The target is the cell wall protein RHD3 from Cytospora.

Target sequence: MLSNLLSLFLGLSAAVNAFPTLQQRQTTEVTPPKDEEFSLAMSVNGTYVSLTAVANGTGDLVLQSGRLSVYPGTPAYINTTSPTGSDDGYIDAIVFDLTNSSTVKPGLYGLSVADLGELYGVSSDAFAVKDYQEFDFAVSDGAIYHKLTAASQGWFACTDTVNGVASIVLKWGVFGDDGSFPIGCTPTTVIQNFNVPGGATS

Starting minibinder sequence: MVEFTEKEKKAARSNQRFIKKFVGGADDFPDAEEDPEAFLESVKERYENDPEFAKKLENKSPPVFEVFKKHFEKLDQ

Predicted starting complex, target first:
């Protein structure tokens, strides 16, 4: 019945395979819910910019910003796991739909961040990781939060180089002990942007 | 003999979590919670002797790698 996960990962309405010896999950044909897709955007200097998942020589994809009028951002959707012993509201994976990509290996790539804990004043790229889903996100009023979100740890927009080009990149980071930002970074907010081709209305 | 401050011990624990998630080989290292110096010495040895690990450690997150470099330099004192 369930090609298991056909277009149903938003909300996980298909019989989530019971824990899940899941034989076969890696081979399931997951059809992204095209009509529910959005892209991610972040605030930079009071203006929202799109986020596009791109290769940058380290294996996993990074999230490069672009002007929204030119770059709509990589399509993504939410896949929600069933609540278990860790259902403090952070049960979503943010999944980039790169199934039609001509620039990276086609497939599904999960948003992922590092637990930087006590690395005060340090940042690390947010990654899109192929064939991986991190069910530690939540969406509230269109904003994307991670289970690790705290007063001292969160999203940053940072200067960096992507494929040799000066860019602003989405990172995850920790404030310094003195309240300073990681070098080259400014705190930001990540939101859903539904103005993408075939995306969900509002 | 090198004595690690509490700040340095906390940093070592975060460093181990980073390796577990994004670099790999987490089971190969002593527990940084129990013995942060042993953890950092083991990472330094792996860094010096495994080019693939070293490339990942250097490049996955340069700011995190800078923390490792400071630890490695302290171990050499």
């Amino acid at each position: 019945m369930l090609s298991n996960l056909l277009s149903l990962f938003l909300g996980l309405s298909a019989a989530v395979n019971a824990f899940p010896t899941l034989q076969q999950r890696q081979t399931t044909e997951v059809t992204p819910p095209k009509d529910e897709e959005f892209s991610l955007a972040m605030s930079v200097n009071g203006t929202y910019v799109s986020l596009t998942a791109v290769a940058n020589g380290t294996g996993d994809l990074v999230l490069q910003s672009g002007r929204l009028s030119v770059y709509p951002g990589t399509p993504a959707y939410i896949n929600t796991t069933s609540p278990t012993g860790s259902d403090d509201g952070y049960i979503d994976a943010i999944v980039f739909d790169l199934t039609n990509s001509s620039t990276v290996k086609p497939g599904l790539y999960g948003l992922s961040v590092a637990d930087l804990g006590e690395l005060y004043g340090v940042s690390s790229d947010a990654f899109a990781v192929k064939d991986y889903q991190e069910f530690d996100f939540a969406v509230s009023d269109g904003a994307i939060y991670h289970k690790l979100t705290a007063a001292s740890q969160g999203w940053f927009a940072c200067t960096d180089t992507v494929n040799g080009v000066a860019s602003i990149v989405l990172k995850w980071g920790v404030f310094g002990d003195d309240g300073s930002f990681p070098i080259g970074c400014t705190p930001t907010t990540v939101i859903q942007n539904f103005n993408v081709p075939g995306g969900a209305t509002s | 003999m090198v004595e690690f401050t509490e700040k340095e011990k906390k940093a070592a624990r975060s460093n181990q979590r980073f390796i577990k998630k994004f670099v790999g080989g987490a089971d190969d290292f002593p527990d940084a919670e129990e013995d942060p110096e042993a953890f950092l010495e083991s990472v330094k040895e792996r860094y010096e002797n495994d080019p693939e690990f070293a490339k990942k450690l250097e490049n996955k997150s340069p700011p995190v790698f800078e923390v490792f470099k400071k630890h490695f330099e302290k171990l050499d004192q």

Every structure and outcome here comes from computation, and none has been measured in an assay.

Our first step is Lys60Trp, in the binder's third helix. The lysine forms a salt bridge with the target's Asp60 and rests against its Phe127. When you put Lys60Trp into the binder, predicted affinity falls sharply. The variant cannot be placed reliably on the target, so we have no new contacts to read. A rigid indole probably makes a poor stand-in for a flexible chain that can both lie along a ring and reach a carboxylate. The starting design remains our baseline, the best design so far.

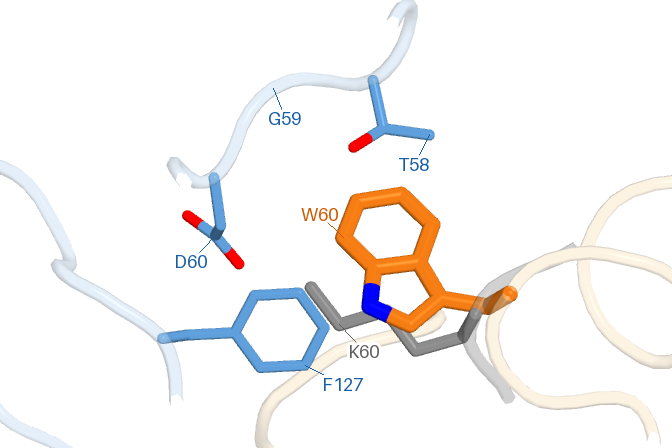
Lys60Trp, with the old side chain in gray, the new one in orange, and the target's Thr58, Gly59, Asp60 and Phe127 in blue. Each close-up shows one of several predicted models, with close polar atoms joined by dashes; the text counts only contacts that most of the models share.

Next comes Pro63Glu, in the fourth helix, where the proline only grazes the target's Val122 and Ser123. Applied to this binder, the substitution is predicted to benefit binding. The glutamate settles against Ser123 and forms a salt bridge with the target's Lys171, although the binder's Ser61 loses its hydrogen bond to the Ser123 backbone. An acidic side chain likely suits this polar patch better than proline does. We carry Glu63 into the new baseline.

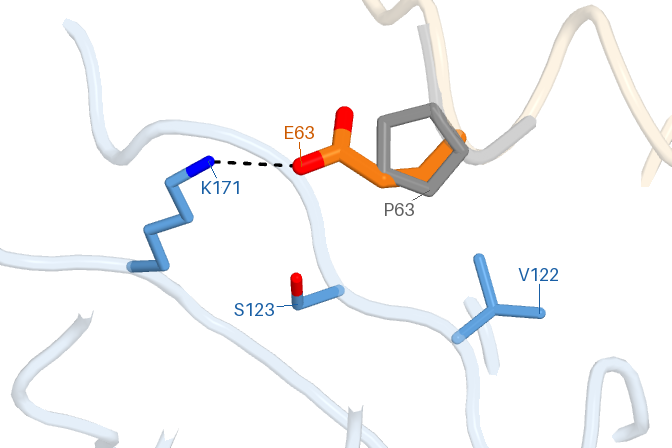
Pro63Glu beside the target's Val122, Ser123 and Lys171.

Now we combine Phe18Leu, Phe22Ile and Glu63Leu. In the first helix, Phe18 lies against the target's Ala114, and Phe22 covers its Ser112, Val113, Ala114 and Phe127. Glu63 has the contacts we just saw. Given these substitutions, the variant is expected to fall far short of the baseline in binding. No dependable pose emerges. Losing two aromatic rings and a charge could well undo the interface, but we cannot divide the blame, and we keep none of the three.

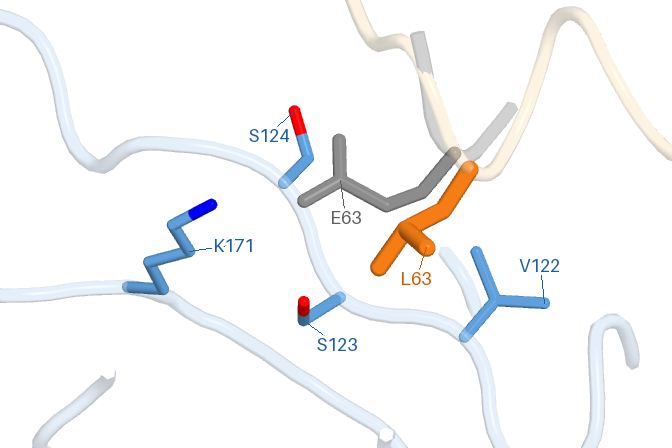
Glu63Leu, with the variant laid onto the earlier design's pose, near the target's Val122, Ser123, Ser124 and Lys171.

Take Phe22Val alone, replacing the ring that spans the target's Ser112, Val113, Ala114 and Phe127. When you put it into the binder, modelled affinity drops steeply, and the binding position is again uncertain. Valine is hydrophobic too, so the likely lesson is that this patch also needs the reach and broad face of the ring. Phe22 stays.

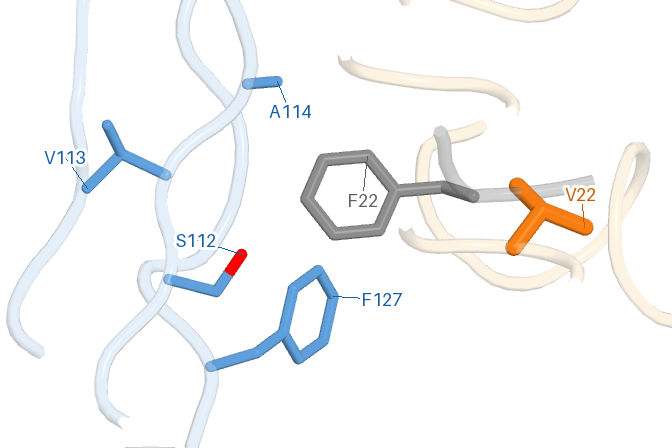
Phe22Val with the target's Ser112, Val113, Ala114 and Phe127.

The next step joins Asn15Trp, Phe18Trp and Ser61Gln. Asn15 just brushes the target's Leu119, Phe18 sits on its Ala114, and Ser61, in a binder loop, now hydrogen bonds to its Ser124. Applied together, these substitutions are predicted to be severely detrimental to binding. We get no trustworthy arrangement of the two proteins. All three side chains grow, so crowding is a reasonable guess, though we cannot say where. The baseline is unchanged.

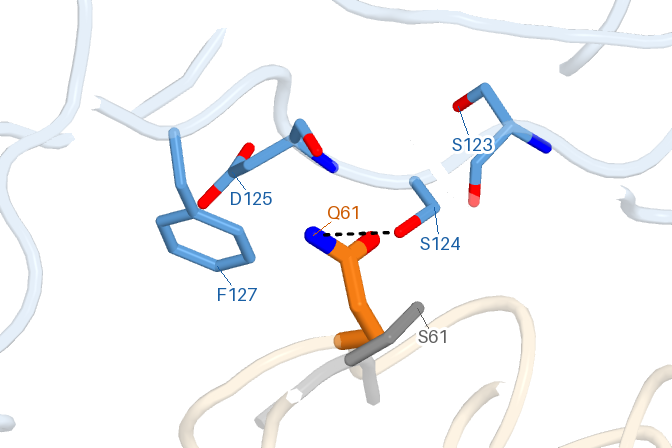
Ser61Gln near the target's Ser123, Ser124, Asp125 and Phe127.

Consider Lys7Arg, Ser14Thr and His71Phe. In the first helix, Lys7 leans on the target's Tyr120 and pairs with its Asp177, while Ser14 touches its Leu119 and hydrogen bonds to its Glu118 backbone. His71, in the fourth helix, has no lasting contact with the target. Given this trio, the variant is expected to surpass the baseline in binding.

Arg7 keeps the lysine's contacts, and Phe71 stays off the target. Thr14 gives up the hydrogen bond but now nestles against both Leu116 and Leu119 of the target, while the binder's Val67 loses its contact with Leu119. Threonine's extra methyl group may suit those leucines, but this step cannot credit any single substitution. All three enter the baseline.

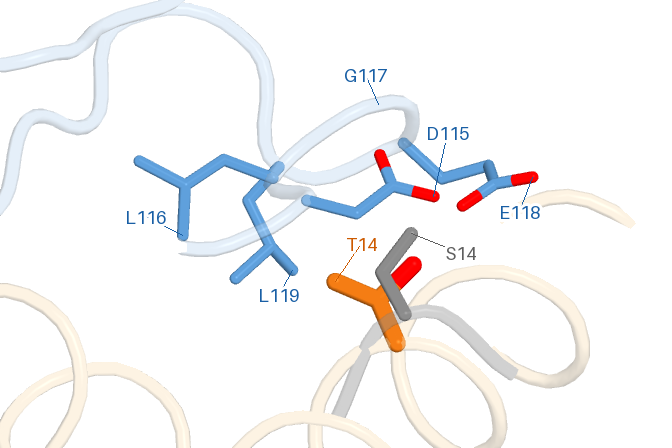
Ser14Thr along the target's Asp115, Leu116, Gly117, Glu118 and Leu119.

One residue along, we try Asn15Leu, where the asparagine makes only glancing contact with the target's Leu119. When you put this into the binder, predicted affinity rises. Yet the leucine touches Leu119 just as lightly, so the contacts do not explain the gain. Leucine favors a helix more than asparagine does, and it may steady this part of the binder. Leu15 joins the baseline.

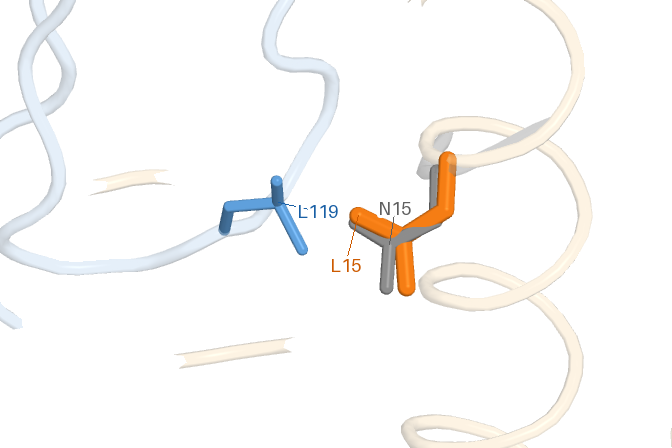
Asn15Leu next to the target's Leu119.

Staying in the first helix, we combine Ala11Met, Leu15Trp and Lys21Asn. Ala11 and Leu15 both skim the target's Leu119. Lys21 hydrogen bonds to the target's Ser112 and Val113 backbone, and forms a salt bridge with its Glu134. Applied to this binder, the set is predicted to harm binding greatly.

Met11 gains packing on the target's Glu118 and Leu119, but neither Trp15 nor Asn21 holds a steady contact. Elsewhere a few contacts appear, while the binder's Arg7 loses its salt bridge and Glu63 leaves the target's Ser123. A short, neutral asparagine probably cannot replace the lysine's polar network, although the other substitutions may share the cost. We leave all three behind.

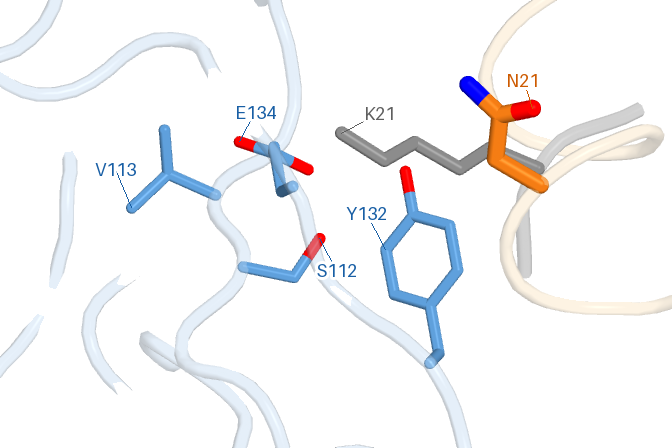
Lys21Asn with the target's Ser112, Val113, Tyr132 and Glu134.

With Phe22Gly we return to the ring lying over the target's Ser112, Val113, Ala114 and Phe127. Given this substitution, the variant is expected to bind far more weakly than the baseline. Glycine keeps no stable contact, and the neighboring Lys21 loses its hydrogen bond to the target's Ser112. As with valine, the missing ring is the likely cause, and glycine may loosen the helix as well. We keep the phenylalanine.

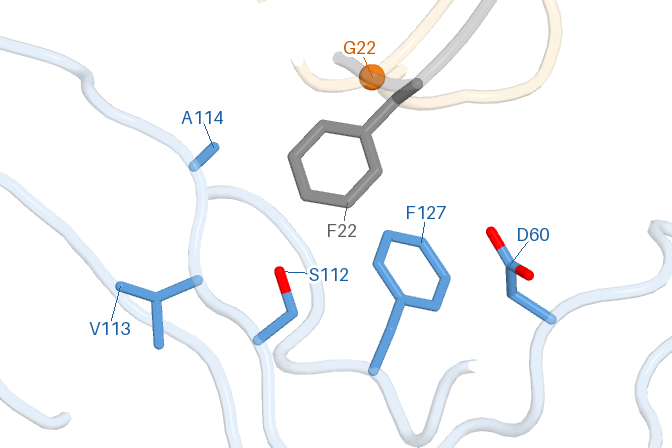
Phe22Gly with the target's Asp60, Ser112, Val113, Ala114 and Phe127.

Now we try Arg7Lys, restoring the starting residue where arginine rests on the target's Tyr120 and pairs with its Asp177. When you put it into the binder, predicted affinity holds about level. Lysine makes the same two contacts, so either long, positive side chain seems to serve. This also suggests that the earlier three-part gain owed more to Thr14, Phe71 or both. The baseline retains Arg7.

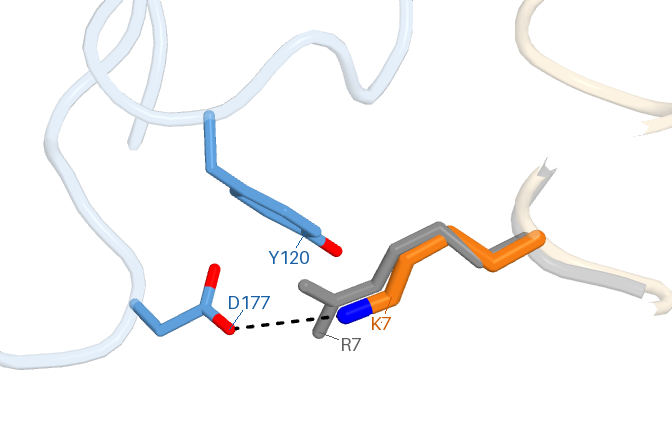
Arg7Lys beside the target's Tyr120 and Asp177.

Over in the fourth helix, the next step is Val64Glu. The valine sits in light contact with the target's Leu116, Val122, Ser123 and Ser124. Applied to this binder, the substitution is predicted to be strongly detrimental to binding, and no reliable pose is found. A longer, charged side chain probably fits badly in this partly hydrophobic space, where it would have to shed water with no positive partner among those neighbors. Val64 stays.

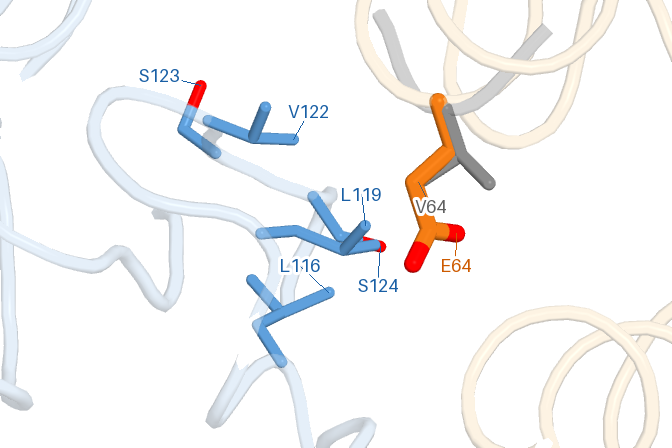
Val64Glu among the target's Leu116, Leu119, Val122, Ser123 and Ser124.

At the same position we try Val64Phe, again replacing the valine that skirts the target's Leu116 and Val122 through Ser124. Given this substitution, the variant is expected to fall well below the baseline in binding. The ring does pack against the target's Leu116 and Leu119, and the binder's Asn59 and Lys60 pick up contacts with the target's Thr58. But Ser61 loses its hydrogen bond to the target's Ser124. The extra bulk seems to shift how the binder sits. Both replacements suggest a site with little spare room, and we keep valine.

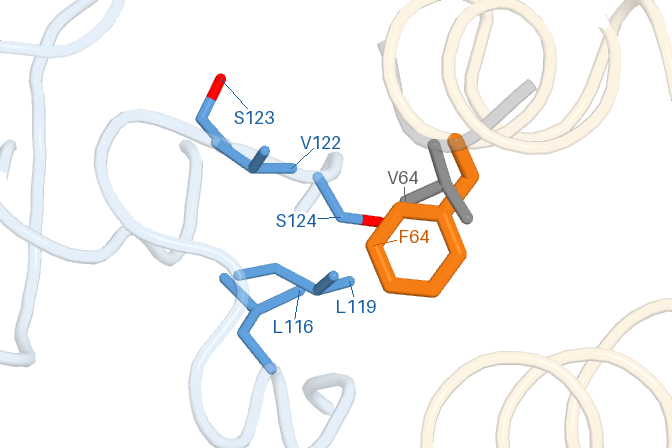
Val64Phe with the target's Leu116, Leu119, Val122, Ser123 and Ser124.

Next we combine Arg13Gln, Arg17Lys and Glu63Asp. Arg13 has no regular partner on the target, and Arg17 forms a salt bridge with its Asp115. Glu63 touches the target's Ser123 and pairs with its Lys171, but also lies near the like charge of its Asp160. When you put all three into the binder, modelled affinity stays about the same.

Gln13 remains clear of the target, and Lys17 keeps the salt bridge. Asp63 hydrogen bonds to Ser123 and no longer engages Lys171 or Asp160, while the binder's Ser61 regains its bond to the Ser123 backbone. These changes may offset one another, and they suggest that the Lys171 salt bridge is dispensable. The baseline stands.

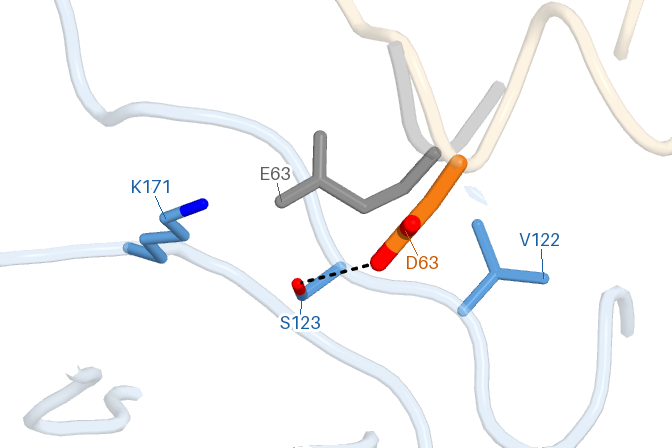
Glu63Asp near the target's Val122, Ser123 and Lys171.

Another step brings together Thr14His, Phe22Ile and Ser61Thr. Thr14 lies against the target's Leu116 and Leu119, Phe22 covers its patch from Ser112 through Ala114 along with Phe127, and Ser61 hydrogen bonds to its Ser124. Applied to this binder, the combination is predicted to weaken binding greatly.

His14 spreads along the target from Leu116 to Leu119 and bonds to the Glu118 backbone, and Thr61 keeps the bond to Ser124 while adding packing. Ile22, however, reaches only Ala114 and Phe127, and the binder's Lys21 loses its bond to Ser112. The single substitutions at position 22 make the lost ring our main suspect, though it is not isolated here. Nothing is carried forward.

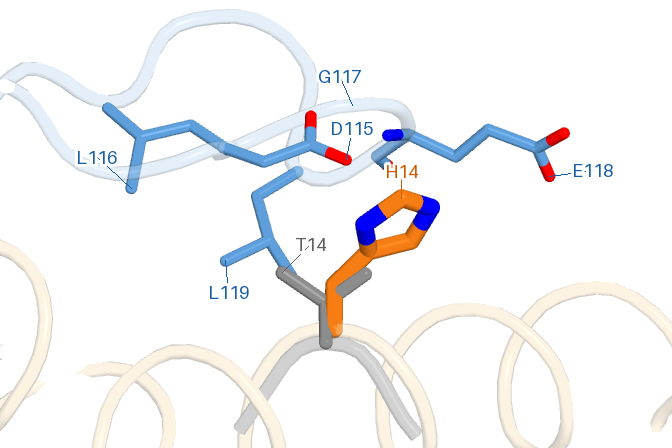
Thr14His along the target's Asp115, Leu116, Gly117, Glu118 and Leu119.

In the third helix we try Asn59Gly, where the asparagine scarcely reaches the target's Thr58. Given this substitution, the variant is expected to roughly equal the baseline in binding. Glycine has the same faint contact, so this side chain probably contributes little. The baseline keeps Asn59.

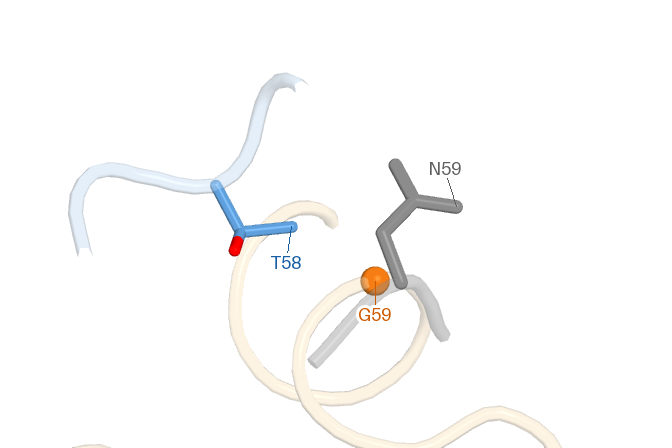
Asn59Gly beside the target's Thr58.

Now take Arg17Lys by itself, at the first helix's salt bridge with the target's Asp115. When you put it into the binder, predicted affinity is essentially unchanged. Lysine preserves the bridge, suggesting that either positive group satisfies this aspartate. Arg17 stays.

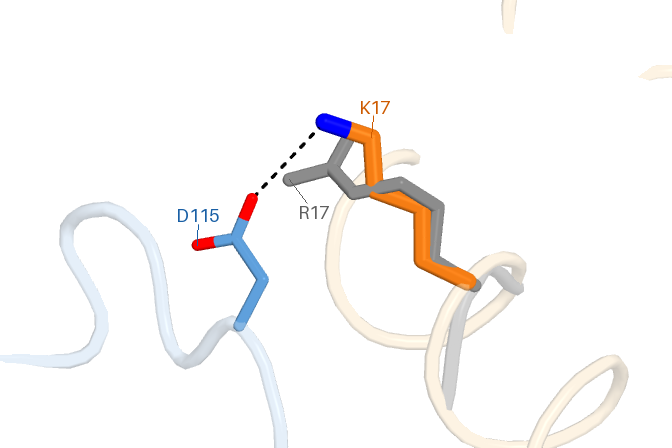
Arg17Lys with the target's Asp115.

The best design overall is therefore the baseline reached with Asn15Leu. It carries Lys7Arg, Ser14Thr, Asn15Leu, Pro63Glu and His71Phe, has a confidently modelled interface, and is predicted to bind far better than the starting design.

Final sequence: MVEFTEREKKAARTLQRFIKKFVGGADDFPDAEEDPEAFLESVKERYENDPEFAKKLENKSPEVFEVFKKFFEKLDQ

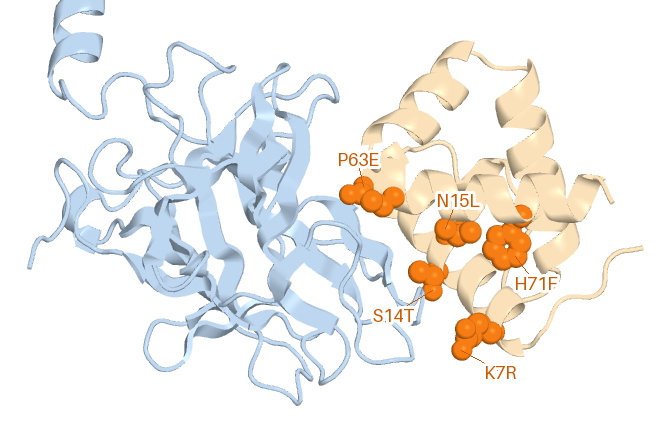
The whole final complex, with the target in pale blue, the binder in pale orange, and the side chains that differ from the start as orange spheres.

So what does this target want? The predictions favor phenylalanine at binder position 22, spread over the target's Ser112, Val113, Ala114 and Phe127. Phe18 packs alongside it, though we only ever changed it in combination. Around these rings, they favor long, positive side chains facing the target's acids: position 7 at Asp177, 17 at Asp115, 21 at Glu134 and 60 at Asp60. Lysine and arginine serve about equally at 7 and 17, while lysine is the choice to keep at 21 and 60.

Near the target's Leu116 and Leu119, the favored design has threonine at 14, leucine at 15 and a compact valine at 64. Along the target's Ser123 and Ser124, it has serine at 61 and glutamate at 63, where aspartate also appears tolerated. Phe71 comes along with no direct contact and no separate test.

The predictions argue against shrinking Phe22, putting tryptophan at 60, and bringing charge or bulk to 64. They also caution us against judging a side chain by its new contacts alone, because several variants gain packing in one place and still come out far worse.